Client: The target is an NTP pyrophosphatase from Actinomycetes: MDIEELSERLEKISVRYGELLDFERDADWFLLKLQEELGELTQAYLQHTGRARTKGQTAEQIRDTLHQEFADVFCQLLLLARQHNVDLPGEIERKWLVREV

The starting nanobody, numbered sequentially along its chain, is: EVQLVESGGGVVQPGGSLRLSCAASGFLFRNAIMYWYRQAAGIERELIAAISSKGKSIYVDSVKGRFTISRDNSENTMYLQMNSLRAEDTGLYYCARDNKESLLGGFSFSRLSWGQGTLVTVSS

Structure prediction before any mutation:
Amino acid sequence: MDIEELSERLEKISVRYGELLDFERDADWFLLKLQEELGELTQAYLQHTGRARTKGQTAEQIRDTLHQEFADVFCQLLLLARQHNVDLPGEIERKWLVREV
Amino acid sequence: EVQLVESGGGVVQPGGSLRLSCAASGFLFRNAIMYWYRQAAGIERELIAAISSKGKSIYVDSVKGRFTISRDNSENTMYLQMNSLRAEDTGLYYCARDNKESLLGGFSFSRLSWGQGTLVTVSS
């Protein structure tokens, strides 16, 4: 899956839901929404490692929630990066992949 | 326990009309975002319409002008009025709802809760 293609598809979904809910995605919302999703990922992680209440969930439900929260964080990060015109593949090339052997 | 029960499917000729219903229970219906999806044979479910708690709706382009989503909060029921039906509208129609709220306002997505589906067949 191409990151740029995914980013464009996520933006279309996000815009459509803003319209559905009469909700303005102001500049600060993208960062704050990413933080909200990261908090939910953190909660799922703590449940998965036995450091937080399971709230009546099974181990399978906790794992599924953890997997879902990874998706939410990643998608919201792409939306934030898009708002700042970040070339994520390029930055990854320059900082990380240049270190491959 | 969340329950979503679709009804109103059937066999209809091209150009005809059907009205689908989704009876909901086990959650606060008036605050939920509700959806209609459809699934043709051999394909993944596709979103066709959504309706917010305040009654605002969106549609995919292929059904705009032909389908109308609505809700009756006093009856905990969502509807899909389907007009000018075409053969490509054939499929299993599902209602769905989100079960997650955003504290910041706007929207958060979760894995949807689904009904059993009601079959719509458009054939000559």
């Amino acid at each position: 899956m191409d990151i740029e293609e995914l980013s464009e598809r996520l933006e279309k979904i996000s815009v459509r839901y803003g319209e559905l809910l009469d909700f303005e995605r102001d500049a600060d919302w993208f960062l704050l929404k990413l933080q909200e999703e990261l908090g939910e990922l953190t909660q799922a992680y703590l449940q998965h490692t036995g450091r937080a209440r399971t709230k009546g969930q099974t181990a399978e439900q906790i794992r599924d929630t953890l997997h879902q929260e990874f998706a939410d964080v990643f998608c919201q990060l792409l939306l934030l990066a898009r708002q700042h015109n970040v070339d994520l593949p390029g930055e990854i090339e320059r900082k990380w992949l240049v270190r491959e052997v | 326990e969340v329950q979503l029960v679709e009804s109103g499917g059937g066999v209809v000729q091209p150009g005809g009309s059907l009205r689908l219903s989704c009876a909901a229970s086990g959650f606060l219906f008036r605050n939920a975002i509700m959806y209609w999806y459809r699934q043709a044979a051999g394909i993944e479910r596709e979103l066709i319409a959504a309706i917010s708690s305040k009654g605002k709706s969106i549609y995919v382009d292929s059904v705009k002008g032909r389908f109308t989503i609505s809700r009756d909060n006093s009856e905990n029921t969502m509807y899909l009025q389907m007009n000018s039906l075409r053969a490509e509208d054939t499929g299993l129609y599902y209602c769905a709802r989100d079960n997650k709220e955003s504290l910041l306002g706007g929207f958060s997505f979760s894995r949807l809760s689904w009904g059993q589906g009601t079959l719509v067949t458009v054939s000559s």

Where do they meet?

Consultant: On a mostly helical surface. The target's Tyr17, Leu20 and Leu21 offer hydrophobic packing, while the binder's CDR3 loop also reaches a charged stretch around the target's Lys33, Glu36 and Glu40. All structures and binding changes here are computed, not measured.

Client: With the start as our baseline, how does Y35W alter recognition of the target?

Consultant: Predicted recognition is about the same, so the baseline stays. Either aromatic ring at this CDR1 position rests against the target's Tyr17.

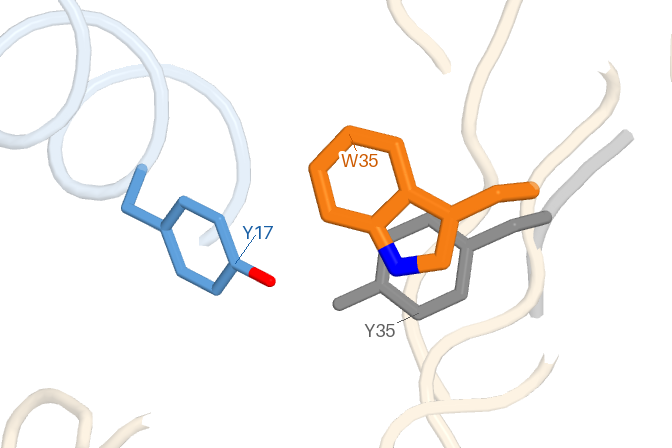
Y35W beside target Tyr17, with the old side chain gray, the new one orange and target residues blue. Each close-up shows one of several predicted models, with close polar atoms joined by dashes; only those that persist from model to model count as bonds in the text.

Client: Briefly: S52Y/G105L and binding?

Consultant: The pair is predicted to impair it. Ser52 in CDR2 lies against the target's Leu20, and Gly105 in CDR3 grazes the target's Phe23 and Trp29. Both substitutions add bulk, but the variant cannot be placed reliably, leaving the cause open.

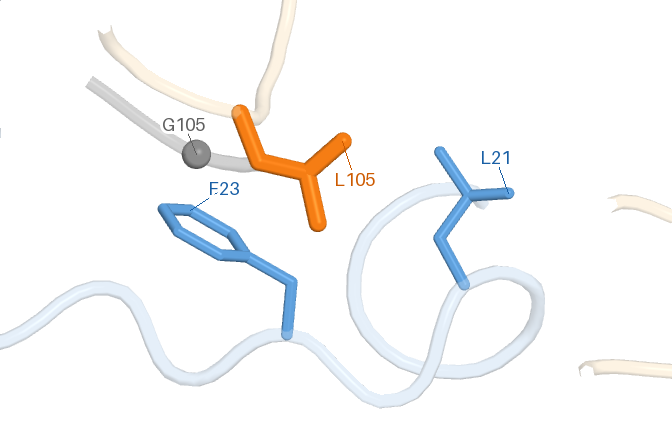
G105L with target Leu21 and Phe23.

Client: Where does Y35W/F109R land relative to the baseline?

Consultant: On par in the predictions, so it is not adopted. CDR3 position 109 trades packing against the target's Ile13 and Tyr17 for a salt bridge to its Glu40, while binder Trp35 covers target Tyr17 and Leu20. Gains and losses may cancel.

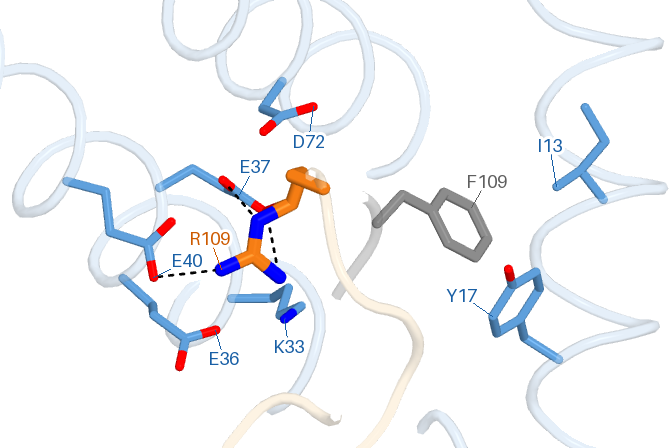
F109R with target residues including Ile13, Tyr17 and Glu40.

Client: Is binding impaired by L103T/G105F?

Consultant: Not at all; predicted binding is enhanced, and this becomes the baseline. Leu103 offers a backbone hydrogen bond to the target's Glu36, whereas Thr103 bonds to both its Lys33 and Glu36. Phe105 lies along target Leu32, Lys33 and Glu36, adding backbone bonds to Trp29 and Glu36, though binder Leu104 loses its packing. A hydroxyl suits these charged groups, and a ring covers surface that glycine cannot, but this trial cannot divide the credit.

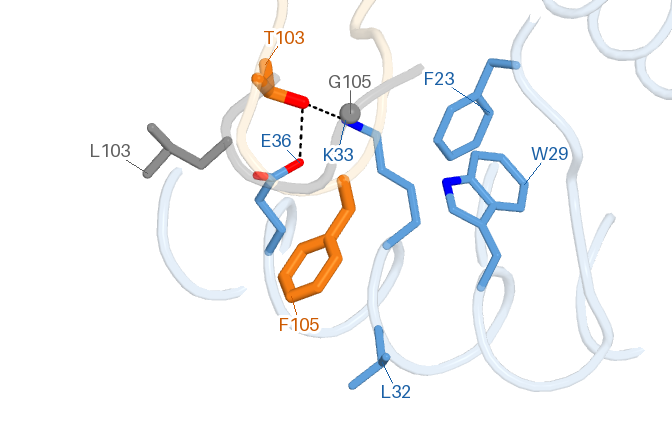
L103T/G105F with target Trp29, Leu32, Lys33 and Glu36.

Client: What is the expected affinity change for I51T/I58V?

Consultant: A predicted decrease. In CDR2, position 51 loses a marginal contact with the target's Leu20, while Val58 still meets target Arg16 and Leu20. Nearby, binder Lys56 loses its hydrogen bond to the target's Glu19 backbone, so the smaller side chains may let the loop settle differently.

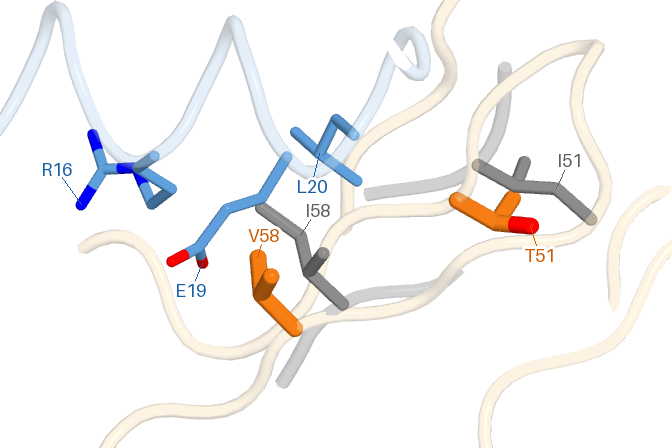
I51T/I58V with target Arg16, Glu19 and Leu20.

Client: How does Y35N/D98L alter recognition?

Consultant: Modelled recognition worsens. In this baseline, Tyr35 both hydrogen-bonds to the target's Tyr17 and rests against it; Asn35 keeps only the bond. In CDR3, Asp98 has no stable target contact, and Leu98 merely brushes that tyrosine. Lost aromatic packing is a plausible cause, though not isolated.

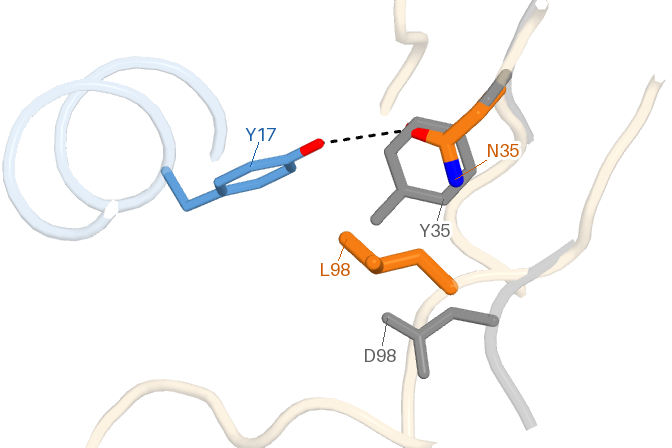
Y35N/D98L with target Tyr17.

Client: In brief, what does S52D/I58M do to binding?

Consultant: It is predicted to impair it severely. Asp52 gives up serine's contact with the target's Leu20, and position 58 shifts from target Arg16 and Leu20 to Leu20 and Leu21. Binder Ile33 and Lys56 also lose contacts. A carboxylate may be unwelcome beside this hydrophobic patch, although methionine could also drive the rearrangement.

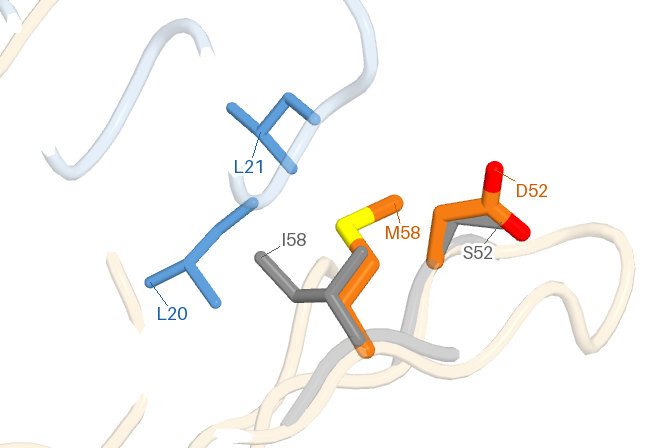
S52D/I58M with target Leu20 and Leu21, the old binder laid onto the new pose.

Client: Where does S57F/F105L land against the baseline?

Consultant: Below it, by prediction. CDR2 position 57 only skims the target's Leu20 with either side chain. Leu105 keeps phenylalanine's packing partners but loses the backbone bond to target Glu36. The ring may seat the loop better, but Phe57 could share the blame.

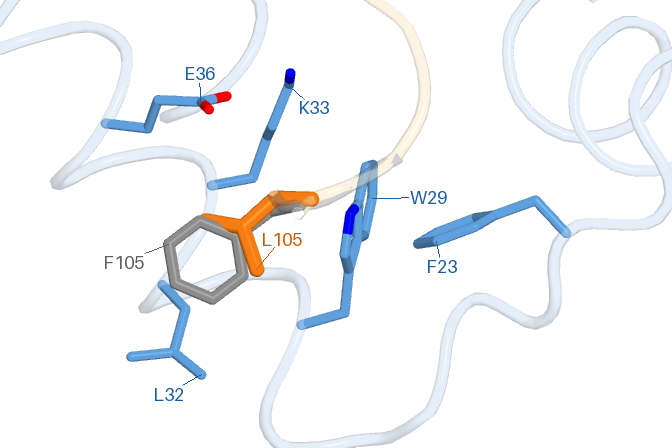
F105L with target Trp29, Leu32, Lys33 and Glu36.

Client: Is binding impaired by S57D/D98L?

Consultant: Yes, heavily, according to the prediction. Neither original residue makes much contact with the target, and the variant has no dependable modelled position, so contacts do not explain the drop.

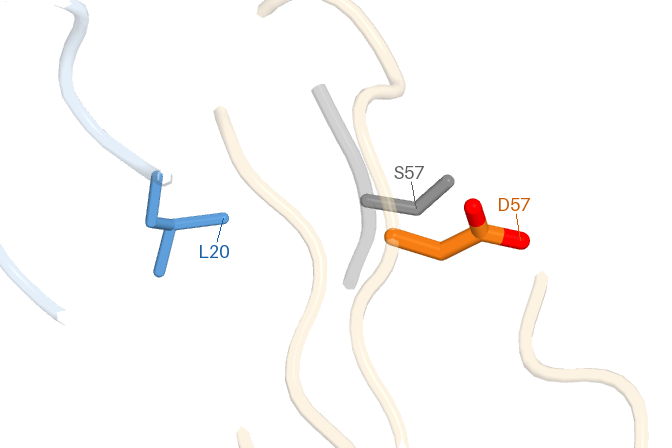
S57D with target Leu20.

Client: What affinity change is expected for F107D?

Consultant: A decrease is expected. Phe107 in CDR3 nestles among the target's Tyr17, Leu21 and Phe23. Aspartate keeps the backbone bond to target Lys33 and the Leu21 contact, but loses both aromatic partners. A short, charged side chain probably suits this nonpolar pocket poorly.

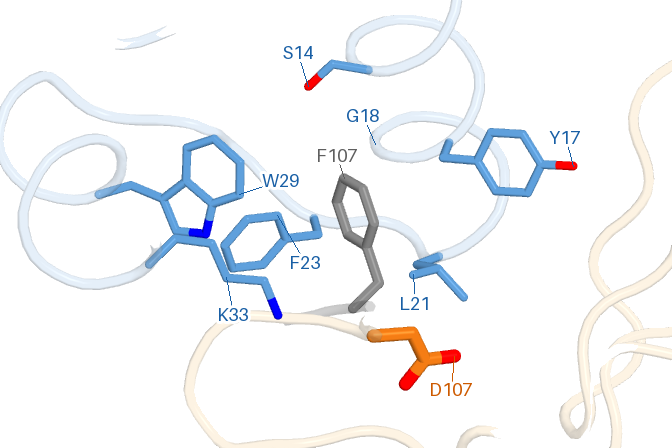
F107D with target Tyr17, Leu21, Phe23 and Lys33.

Client: How does R111S alter recognition?

Consultant: Predicted recognition worsens. Arg111 in CDR3 leans on the target's Gln68, which serine scarcely reaches. Length may matter, as may positive charge near the target's Asp64, its salt-bridge partner in the starting design.

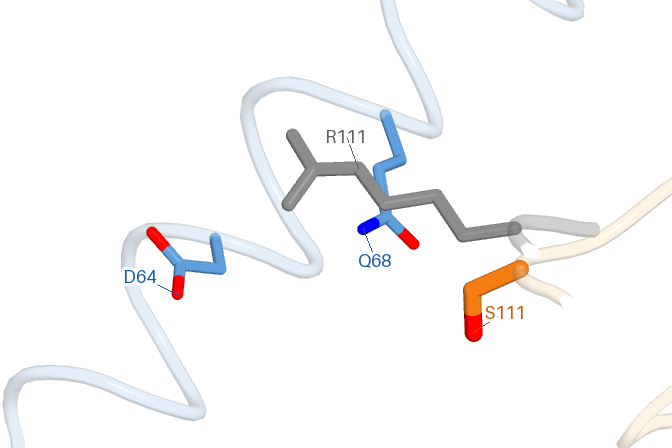
R111S with target Asp64 and Gln68.

Client: Briefly: S52M/G106I and binding?

Consultant: A large predicted loss. Ser52 sits against the target's Leu20, and Gly106 in CDR3 just reaches target Phe23. Larger residues may crowd either spot, but without a trustworthy structure for the variant that remains a guess.

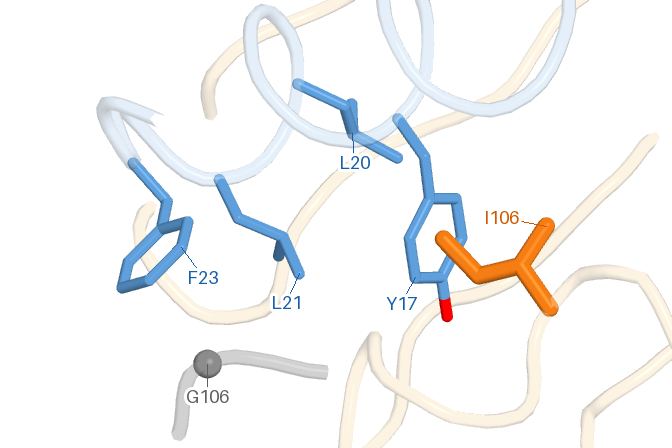
G106I with target Tyr17, Leu20, Leu21 and Phe23, the variant laid onto the earlier design's pose.

Client: Where does S110G land relative to the baseline?

Consultant: Above it in the predictions, so it is carried forward. Neither residue at this CDR3 position holds a target contact. Elsewhere, binder Phe107 gains packing against target Ser14, while binder Ala50 and Phe105 lose theirs against target Leu20 and Lys33, respectively. Glycine may ease the loop's geometry; the contacts alone give no clear answer.

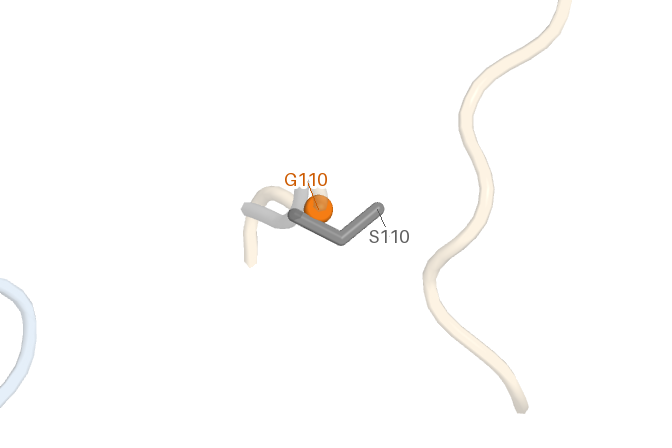
S110G, with no target residue close enough to draw.

Client: Is binding impaired by I33L/L104N?

Consultant: No, predicted binding is enhanced, and both substitutions join the baseline. In CDR1, position 33 moves its packing from the target's Leu21 to its Tyr17, which binder Ile58 now touches too. Asn104 keeps leucine's backbone bond to target Glu36, while binder Phe105 loses its own. Better enclosure of Tyr17 may help, as may a polar residue where leucine no longer packs; the trial does not separate them.

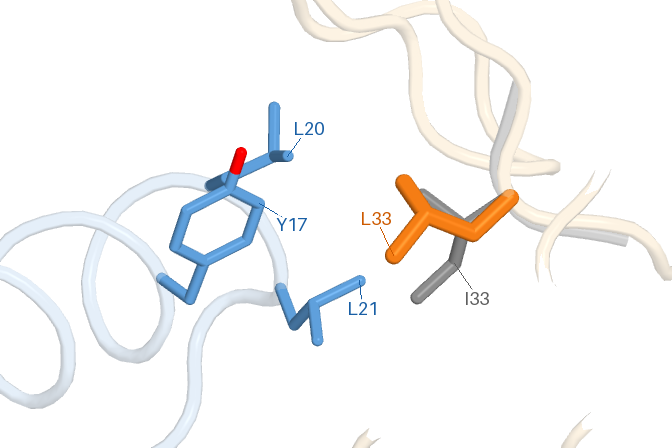
I33L with target Tyr17, Leu20 and Leu21.

Client: What is the expected affinity change for R111H?

Consultant: A large computed decrease. Histidine keeps the packing against target Gln68 and even adds a hydrogen bond. However, binder Thr103 loses its bond to target Lys33, and binder Asn104 its bond to target Glu36. Arginine's reach or charge may help position the wider loop.

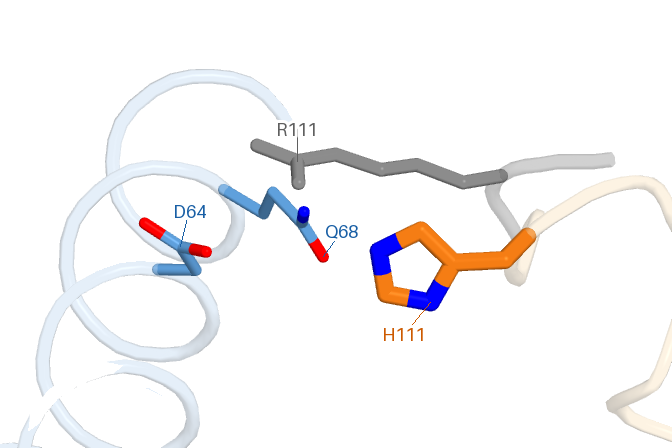
R111H with target Asp64 and Gln68.

Client: How does F105Y/G106I alter recognition?

Consultant: It worsens in the prediction. Phe105 packs against the target's Leu32 and Glu36 and bonds through its backbone to Trp29, whereas Tyr105 only grazes target Phe23. Position 106 makes faint contacts either way, and binder Thr103 and Asn104 each lose a hydrogen bond. The added hydroxyl or the branched residue replacing glycine may dislodge this segment.

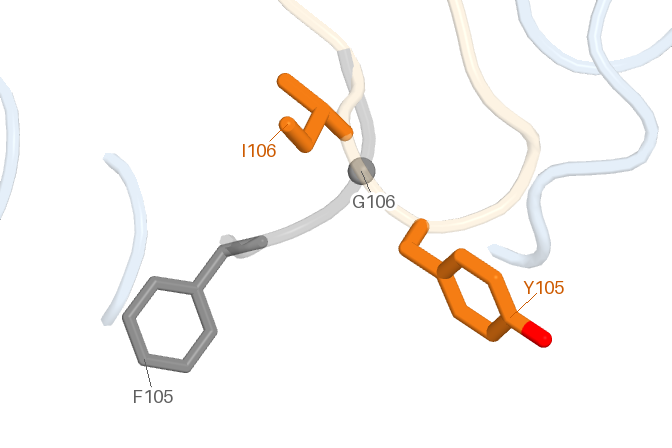
F105Y/G106I, the old binder laid onto the new pose, with no target residue close enough to draw.

Client: Which design is best overall?

Consultant: The one carrying I33L/L103T/L104N/G105F/S110G. It is predicted to bind far better than the start, with a confidently modelled interface.

Its sequence is: EVQLVESGGGVVQPGGSLRLSCAASGFLFRNALMYWYRQAAGIERELIAAISSKGKSIYVDSVKGRFTISRDNSENTMYLQMNSLRAEDTGLYYCARDNKESTNFGFSFGRLSWGQGTLVTVSS

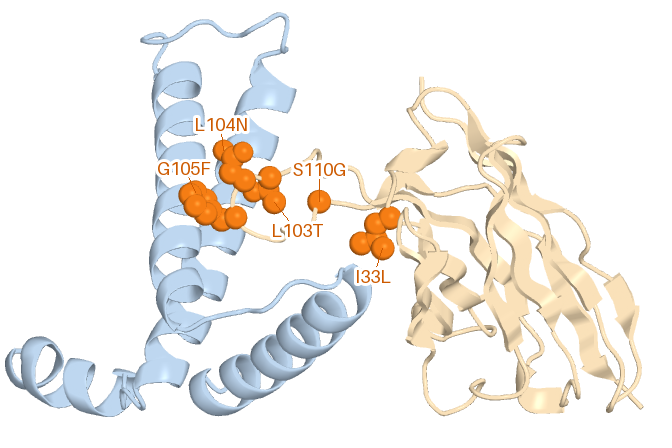
The whole final complex, target pale blue and binder pale orange, with side chains that differ from the start as orange spheres.

Client: What does this target want from a binder?

Consultant: The predictions favor hydrophobic cover around the target's Tyr17, Leu20 and Leu21, supplied by binder Leu33, Ile58, Phe107 and an aromatic residue at 35. Phe109 contributes there too, although arginine is tolerated alongside Trp35.

Along the target's Trp29 to Glu40 stretch, they favor binder Phe105 for packing, hydroxyls at Thr103 and Ser108 for hydrogen bonds, and Lys100 opposite target Glu40. Binder Lys56 similarly pairs with target Asp22. Glycine is preferred at 110, and arginine at 111.

They disfavor aspartate at binder position 107 and serine or histidine at 111. Bulk or charge at 52, leucine at 98 and isoleucine at 106 also look risky, though each appears only in paired substitutions.